Client: The target is an HtaA domain-containing protein from Microbacterium.

Target sequence: MSGRLVLEWGVRDTLLQYLERSADFEAQVRDGAVYRAGRGIELPLARHADGTLRATGSVVLRAHGGALTVPLVGVVLDGAALWIDDPVDGPGARMPLVTLAEPVREEAPERGGGVVRYRTALAAQADVLFMYNYVPGAPFAPLFVREEG

Starting minibinder: DEEEEEEEEEEEEEEEEEEEEDEDDEEYLKKKAKKLLKKVERRIKKKAKNKKRRDKYLKRLKSADTIEFIIYLIFLFRDNEELEEELEKQ

Folding the sequences together gives this model.
């Protein structure tokens, strides 16, 4: 199926609520990405020849002068994890943000392409983004890959 | 050549509930913040995979507005407790 693919992800509800109440919160979106208050992010995806799904846009969530930064840049889904550009080492270095598990195909009654839902858990390497305060493996929001016909 | 540097560390601990019910929010936040900042700093020093990452996150830890950053850290601790409860339900 070659319809349009979109990543939809709430990151973590409580974290988004905290961000949205912060006085200097910014959601910096690029290249077709969308941030929806109370819901999370949407990233258009393209299927790559190597079998991964790659975002063409980005979202950077920031607060507290950058002390809280969730940089969804260079997003790639490889079936096992959502990968981002490593915010310290630059665009050439990659890190997993969350692991993906238990894919479930769900019917999309309004559309023909369907939706795949994943459970997500914080990758061990990504706890640094939260000052090491979230336990690695902790559940984050379900992640959806929606195919639009 | 970074050598391991160990800060003396108190054992992690269960917070005793305070008996004093009139402790104001600022005093509570200051006490909580001191413990949280020490814990976060220790984690950065132990877990950062290179000096560049260590320095970046230590600088970030020191650069935030004190009250706003403390509120953020308290949020993270409370939210992590919620995550741990979610894990136990599985």

Consultant: All structures and changes in binding discussed here are computed predictions, with no measurement to confirm them.

Client: The first round is Glu68Asp, where the binder's glutamate grazes target Tyr18 and His64. What happens?

Consultant: Predicted binding holds steady. Aspartate grazes the same pair, so length seems unimportant here. The starting design remains the parent sequence, the best so far, on which the next swap is made.

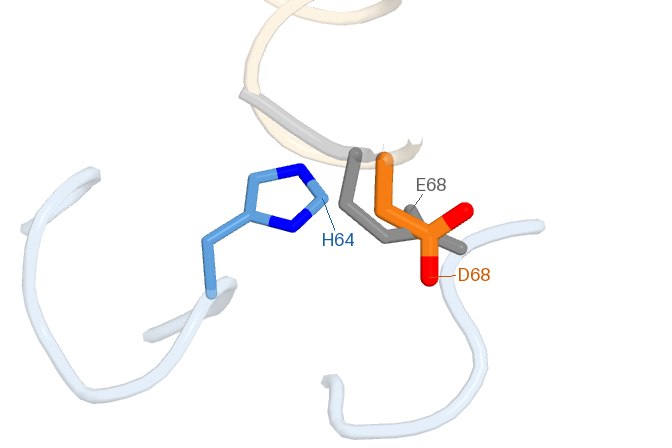
Glu68Asp near target His64, with the old side chain gray, the new one orange and the target blue. Dashes in these pictures mark polar contacts in a single prediction; the text follows the consensus of the predictions, so the two can differ.

Client: And Ala64Glu, in a binder loop that brushes target Ala67?

Consultant: No real change is predicted. Glutamate rests more fully against Ala67, apparently to little benefit, and is not kept.

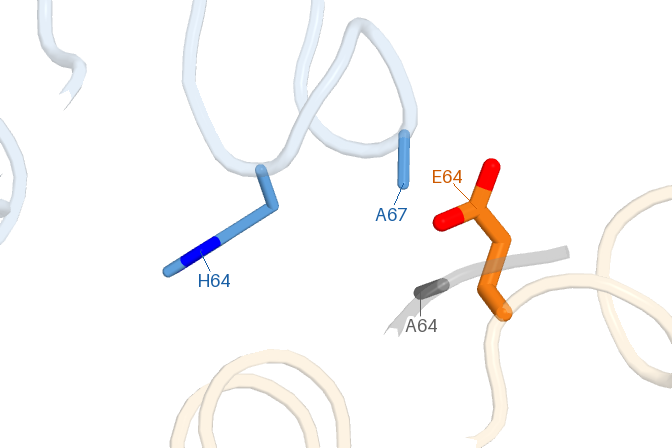
Ala64Glu beside target His64 and Ala67.

Client: Next is Ile44Val + Leu83Asp. Ile44, in binder helix 2, touches target Tyr132; Leu83, in helix 4, lies against target Arg12, Tyr134, Ala138 and Pro139.

Consultant: Modelled binding is about the same, so neither stays. Valine keeps the Tyr132 contact, while aspartate only skims Arg12 and Pro139. New hydrogen bonds from binder Lys56 and Asp79 may offset the lost packing.

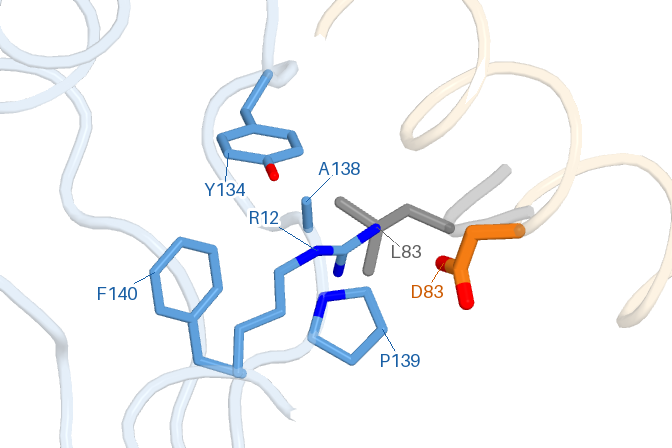
Leu83Asp among target Arg12, Tyr134, Ala138 and Pro139.

Client: What about Asp79Glu in helix 4? The aspartate forms a salt bridge with target Arg12 and hydrogen bonds with target Thr14 and Tyr134.

Consultant: The prediction is a tie, and the parent sequence stands. Glutamate makes all the same bonds, suggesting that either acid can reach these partners.

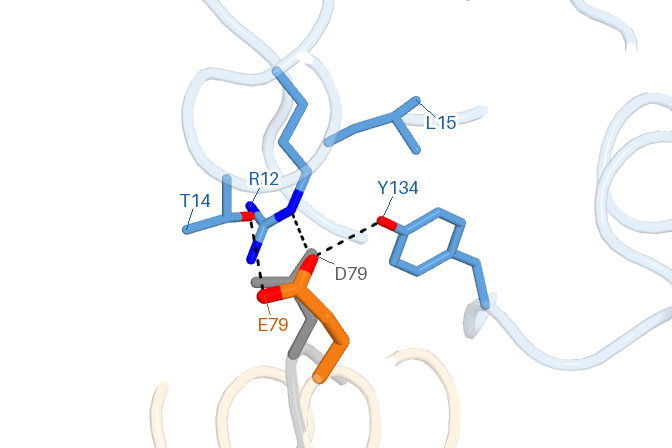
Asp79Glu with target Arg12, Thr14 and Tyr134.

Client: Tyr57Phe alters a helix 3 ring that contacts target Val88 and Val128.

Consultant: Expected binding hardly moves, so tyrosine stays. Phenylalanine keeps Val128 and trades Val88 for target Met131. The hydroxyl seems dispensable among these nonpolar neighbors.

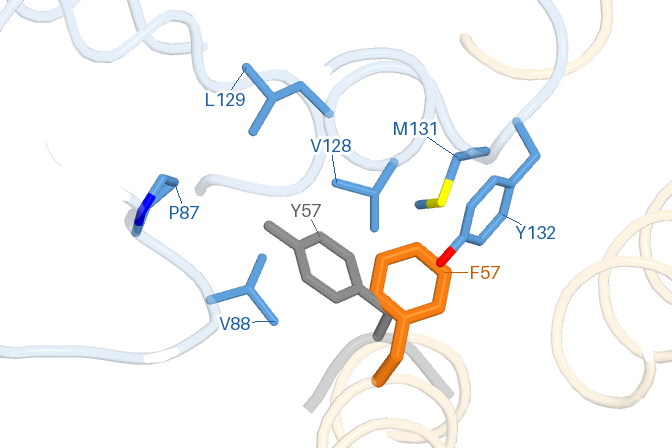
Tyr57Phe near target Val88, Val128 and Met131.

Client: How about Leu87Asn, late in helix 4, where leucine leans on target Pro139?

Consultant: It is predicted to be neutral and is set aside. Asparagine finds no lasting contact, which suggests that leucine's packing contributes little.

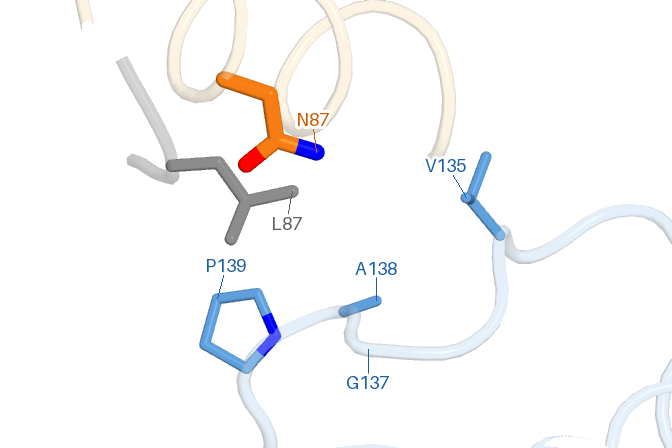
Leu87Asn near target Ala138 and Pro139.

Client: Now Tyr72Thr + Leu76Met, both in helix 4. Tyrosine sits against target Tyr18, His64 and Leu68, and leucine against target Phe130, Asn133 and Tyr134.

Consultant: Together they leave computed binding level, and neither carries forward. Threonine only hydrogen bonds to His64, but methionine touches Tyr18, Asn133 and Tyr134, and binder Phe69 picks up His64 and Leu68. Neighbors may be covering for the ring, or the swaps may cancel.

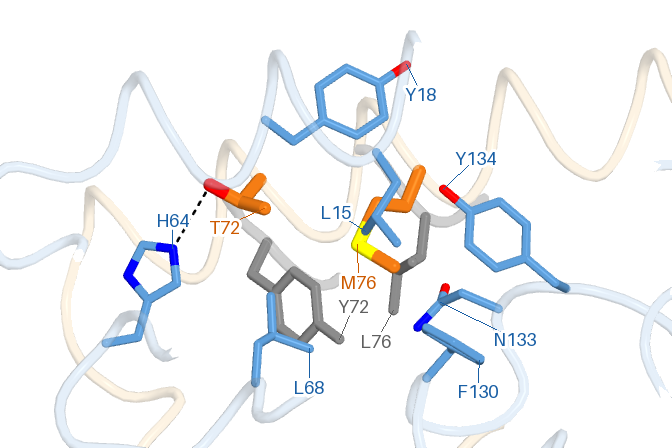
Tyr72Thr + Leu76Met with target Tyr18, His64, Leu68, Asn133 and Tyr134.

Client: Then Ser63Ala + Leu83Ile. Ser63, in helix 3, has no regular target partner; Leu83 meets target Arg12, Tyr134, Ala138 and Pro139.

Consultant: The pair is predicted to boost binding and enters the parent sequence. Alanine has no partner either, and isoleucine meets the same residues, so contacts don't explain the gain. Alanine may steady the helix, or isoleucine may fit more snugly, but neither can be credited alone.

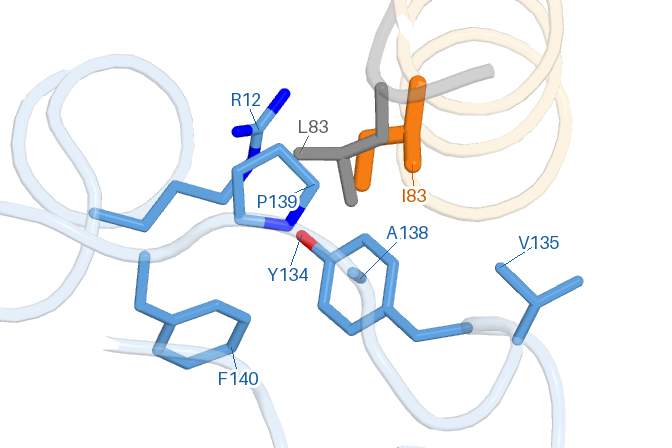
Leu83Ile among target Arg12, Tyr134, Ala138 and Pro139.

Client: What of Lys62Arg, at a helix 3 position without a lasting target contact?

Consultant: Predicted binding stays put, and lysine remains. Arginine carries the same charge and doesn't engage the target either, which probably accounts for that.

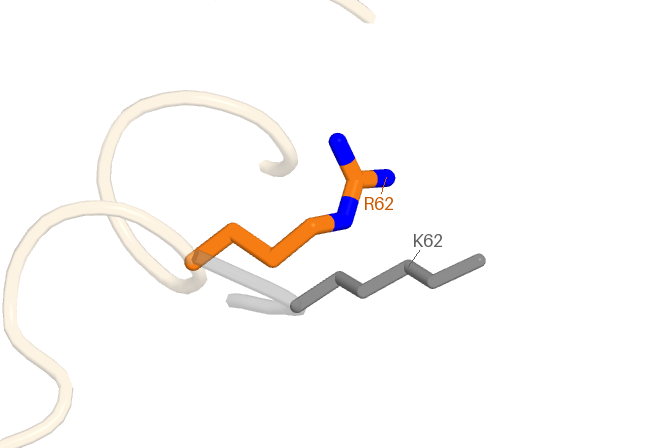
Lys62Arg, with no target residue close enough to draw.

Client: Val40Lys changes a helix 2 residue resting on target Met131.

Consultant: That is predicted to diminish binding sharply, so it is dropped. No reliable bound arrangement emerges, leaving no contacts to interpret. Perhaps a long, positively charged side chain is hard to accommodate here.

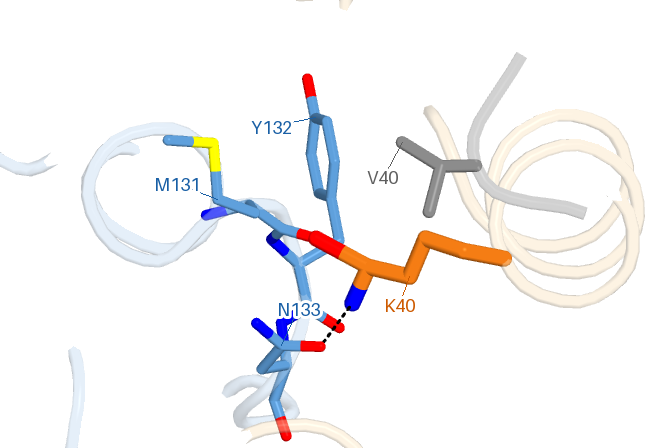
Val40Lys near target Met131, Tyr132 and Asn133.

Client: And Leu76Met alone? The leucine touches target Phe130, Asn133 and Tyr134.

Consultant: A boost in binding is predicted, and Met76 joins the parent sequence. It holds Asn133 and Tyr134 but not Phe130. Binder Glu86 gains a salt bridge to target Arg12 and binder Ile44 reaches target Met131, while binder Lys47 loses its salt bridge to target Asp127. Flexible methionine may let the helices settle more favorably.

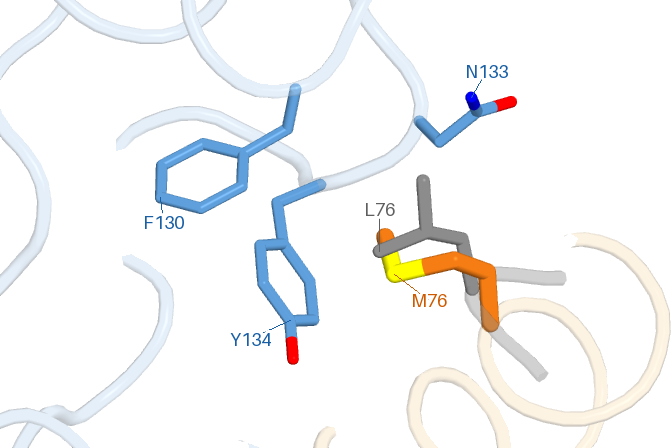
Leu76Met beside target Phe130, Asn133 and Tyr134.

Client: This round is Val40Gln, again replacing the valine on target Met131.

Consultant: Glutamine is predicted to boost binding and is carried forward. It hydrogen bonds to the backbone of Met131 and to target Asn133, and binder Tyr72 gains a hydrogen bond to the backbone of target Phe130. A neutral amide probably satisfies polar groups that valine cannot, without the burden of lysine's charge.

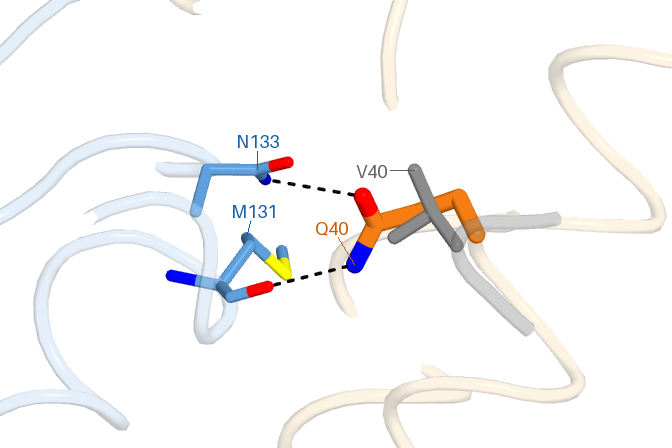
Val40Gln with target Met131 and Asn133.

Client: What about Arg43Met in helix 2? Arginine lies against target Tyr132 and hydrogen bonds to target Asn133.

Consultant: Modelled binding is essentially unaltered, so arginine stays. Methionine keeps the packing and gives up the hydrogen bond, which may be spare now that binder Gln40 also engages Asn133.

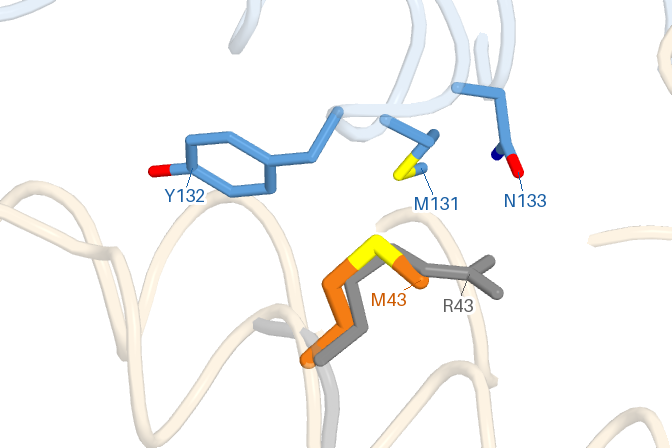
Arg43Met beside target Tyr132 and Asn133.

Client: Leu73Phe is in helix 4, where leucine only brushes target Asn133.

Consultant: Binding is predicted to diminish greatly, and the swap is discarded. Phenylalanine brushes Asn133 too, so target contacts offer no explanation. The larger ring might disturb the binder's own packing.

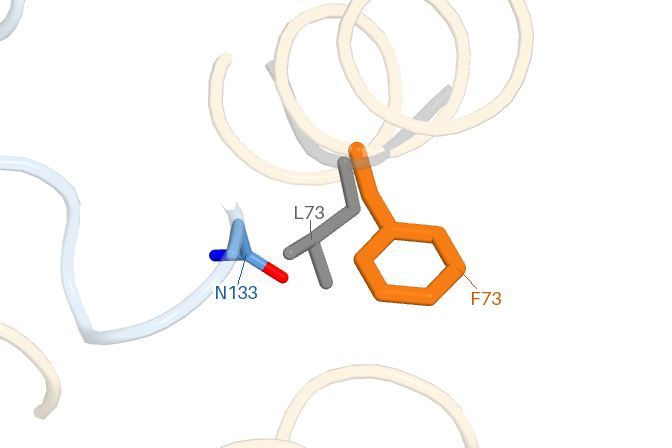
Leu73Phe near target Asn133.

Client: Next is Glu13Ile + Tyr72Thr. Glu13, in helix 1, has no stable target contact. Tyr72 sits against target Tyr18, His64 and Leu68, and hydrogen bonds to Tyr18 through its own backbone and to the backbone of target Phe130.

Consultant: The combination is predicted to diminish binding steeply, leaving the parent sequence as it is. Isoleucine finds no partner, threonine keeps only His64, and binder Phe75 loses target Thr14 and Leu15. The missing ring is the likelier cause, though this round cannot separate the swaps.

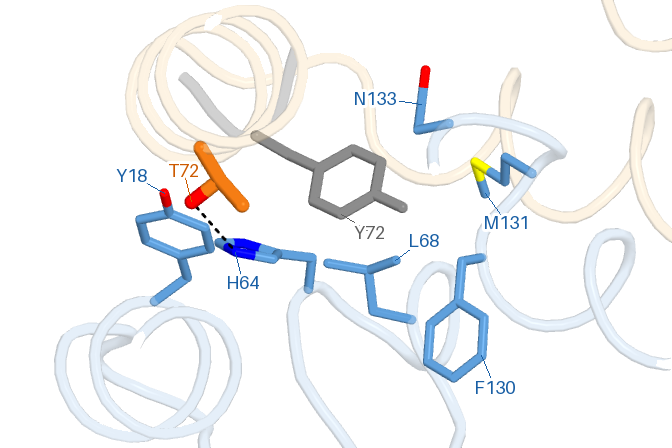
Tyr72Thr among target Tyr18, His64, Leu68 and Phe130.

Client: And Tyr72Thr by itself, starting from those same tyrosine contacts?

Consultant: It too is predicted to diminish binding greatly, so tyrosine stays, and the loss does not require Glu13Ile. Threonine again reaches only target His64, probably being too short to span the site. Its earlier neutral showing with Leu76Met may reflect methionine's benefit masking a loss, or tyrosine not yet having its bond to target Phe130.

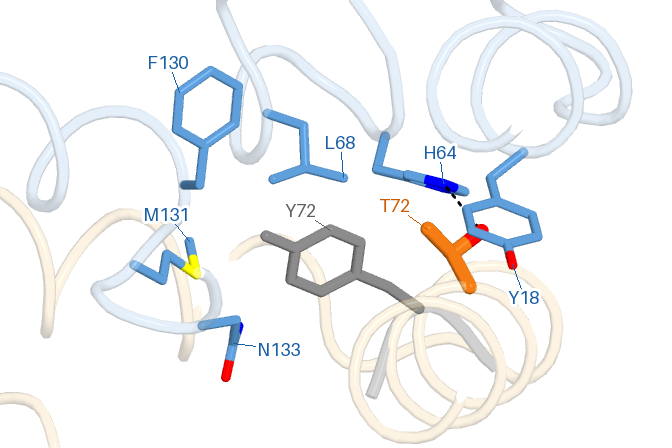
Tyr72Thr with target Tyr18, His64, Leu68 and Phe130.

Client: Which design comes out best overall?

Consultant: The one carrying Val40Gln + Ser63Ala + Leu76Met + Leu83Ile. It is predicted to bind far better than the start, with a confidently modelled interface.

Final sequence: DEEEEEEEEEEEEEEEEEEEEDEDDEEYLKKKAKKLLKKQERRIKKKAKNKKRRDKYLKRLKAADTIEFIIYLIFMFRDNEEIEEELEKQ

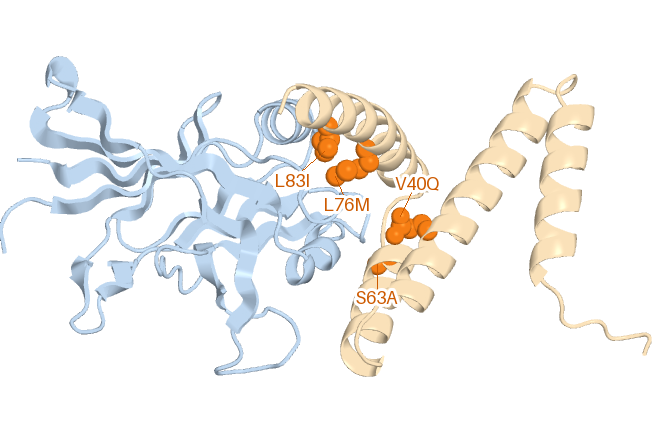
The final complex, with the target pale blue, the binder pale orange and side chains that differ from the start as orange spheres.

Client: So what does this target want from a binder?

Consultant: The predictions favor substantial nonpolar side chains along binder helix 4. Tyr72 spans target Tyr18, His64, Leu68 and Phe130, and flexible Met76 lies over target Asn133 and Tyr134. Binder Phe69 and Phe75 add packing, though neither is varied, and Ile83 is favored only as a pair with Ala63.

Among the polar contacts, they favor a neutral amide at binder position 40, bonding to target Asn133 and the Met131 backbone, and accept either acid at binder position 79, facing target Arg12. The swaps tried at binder positions 43, 57, 62, 64, 68 and 87 make little predicted difference. What the predictions warn against in the binder is lysine at 40, phenylalanine at 73, and trading the ring at 72 for threonine.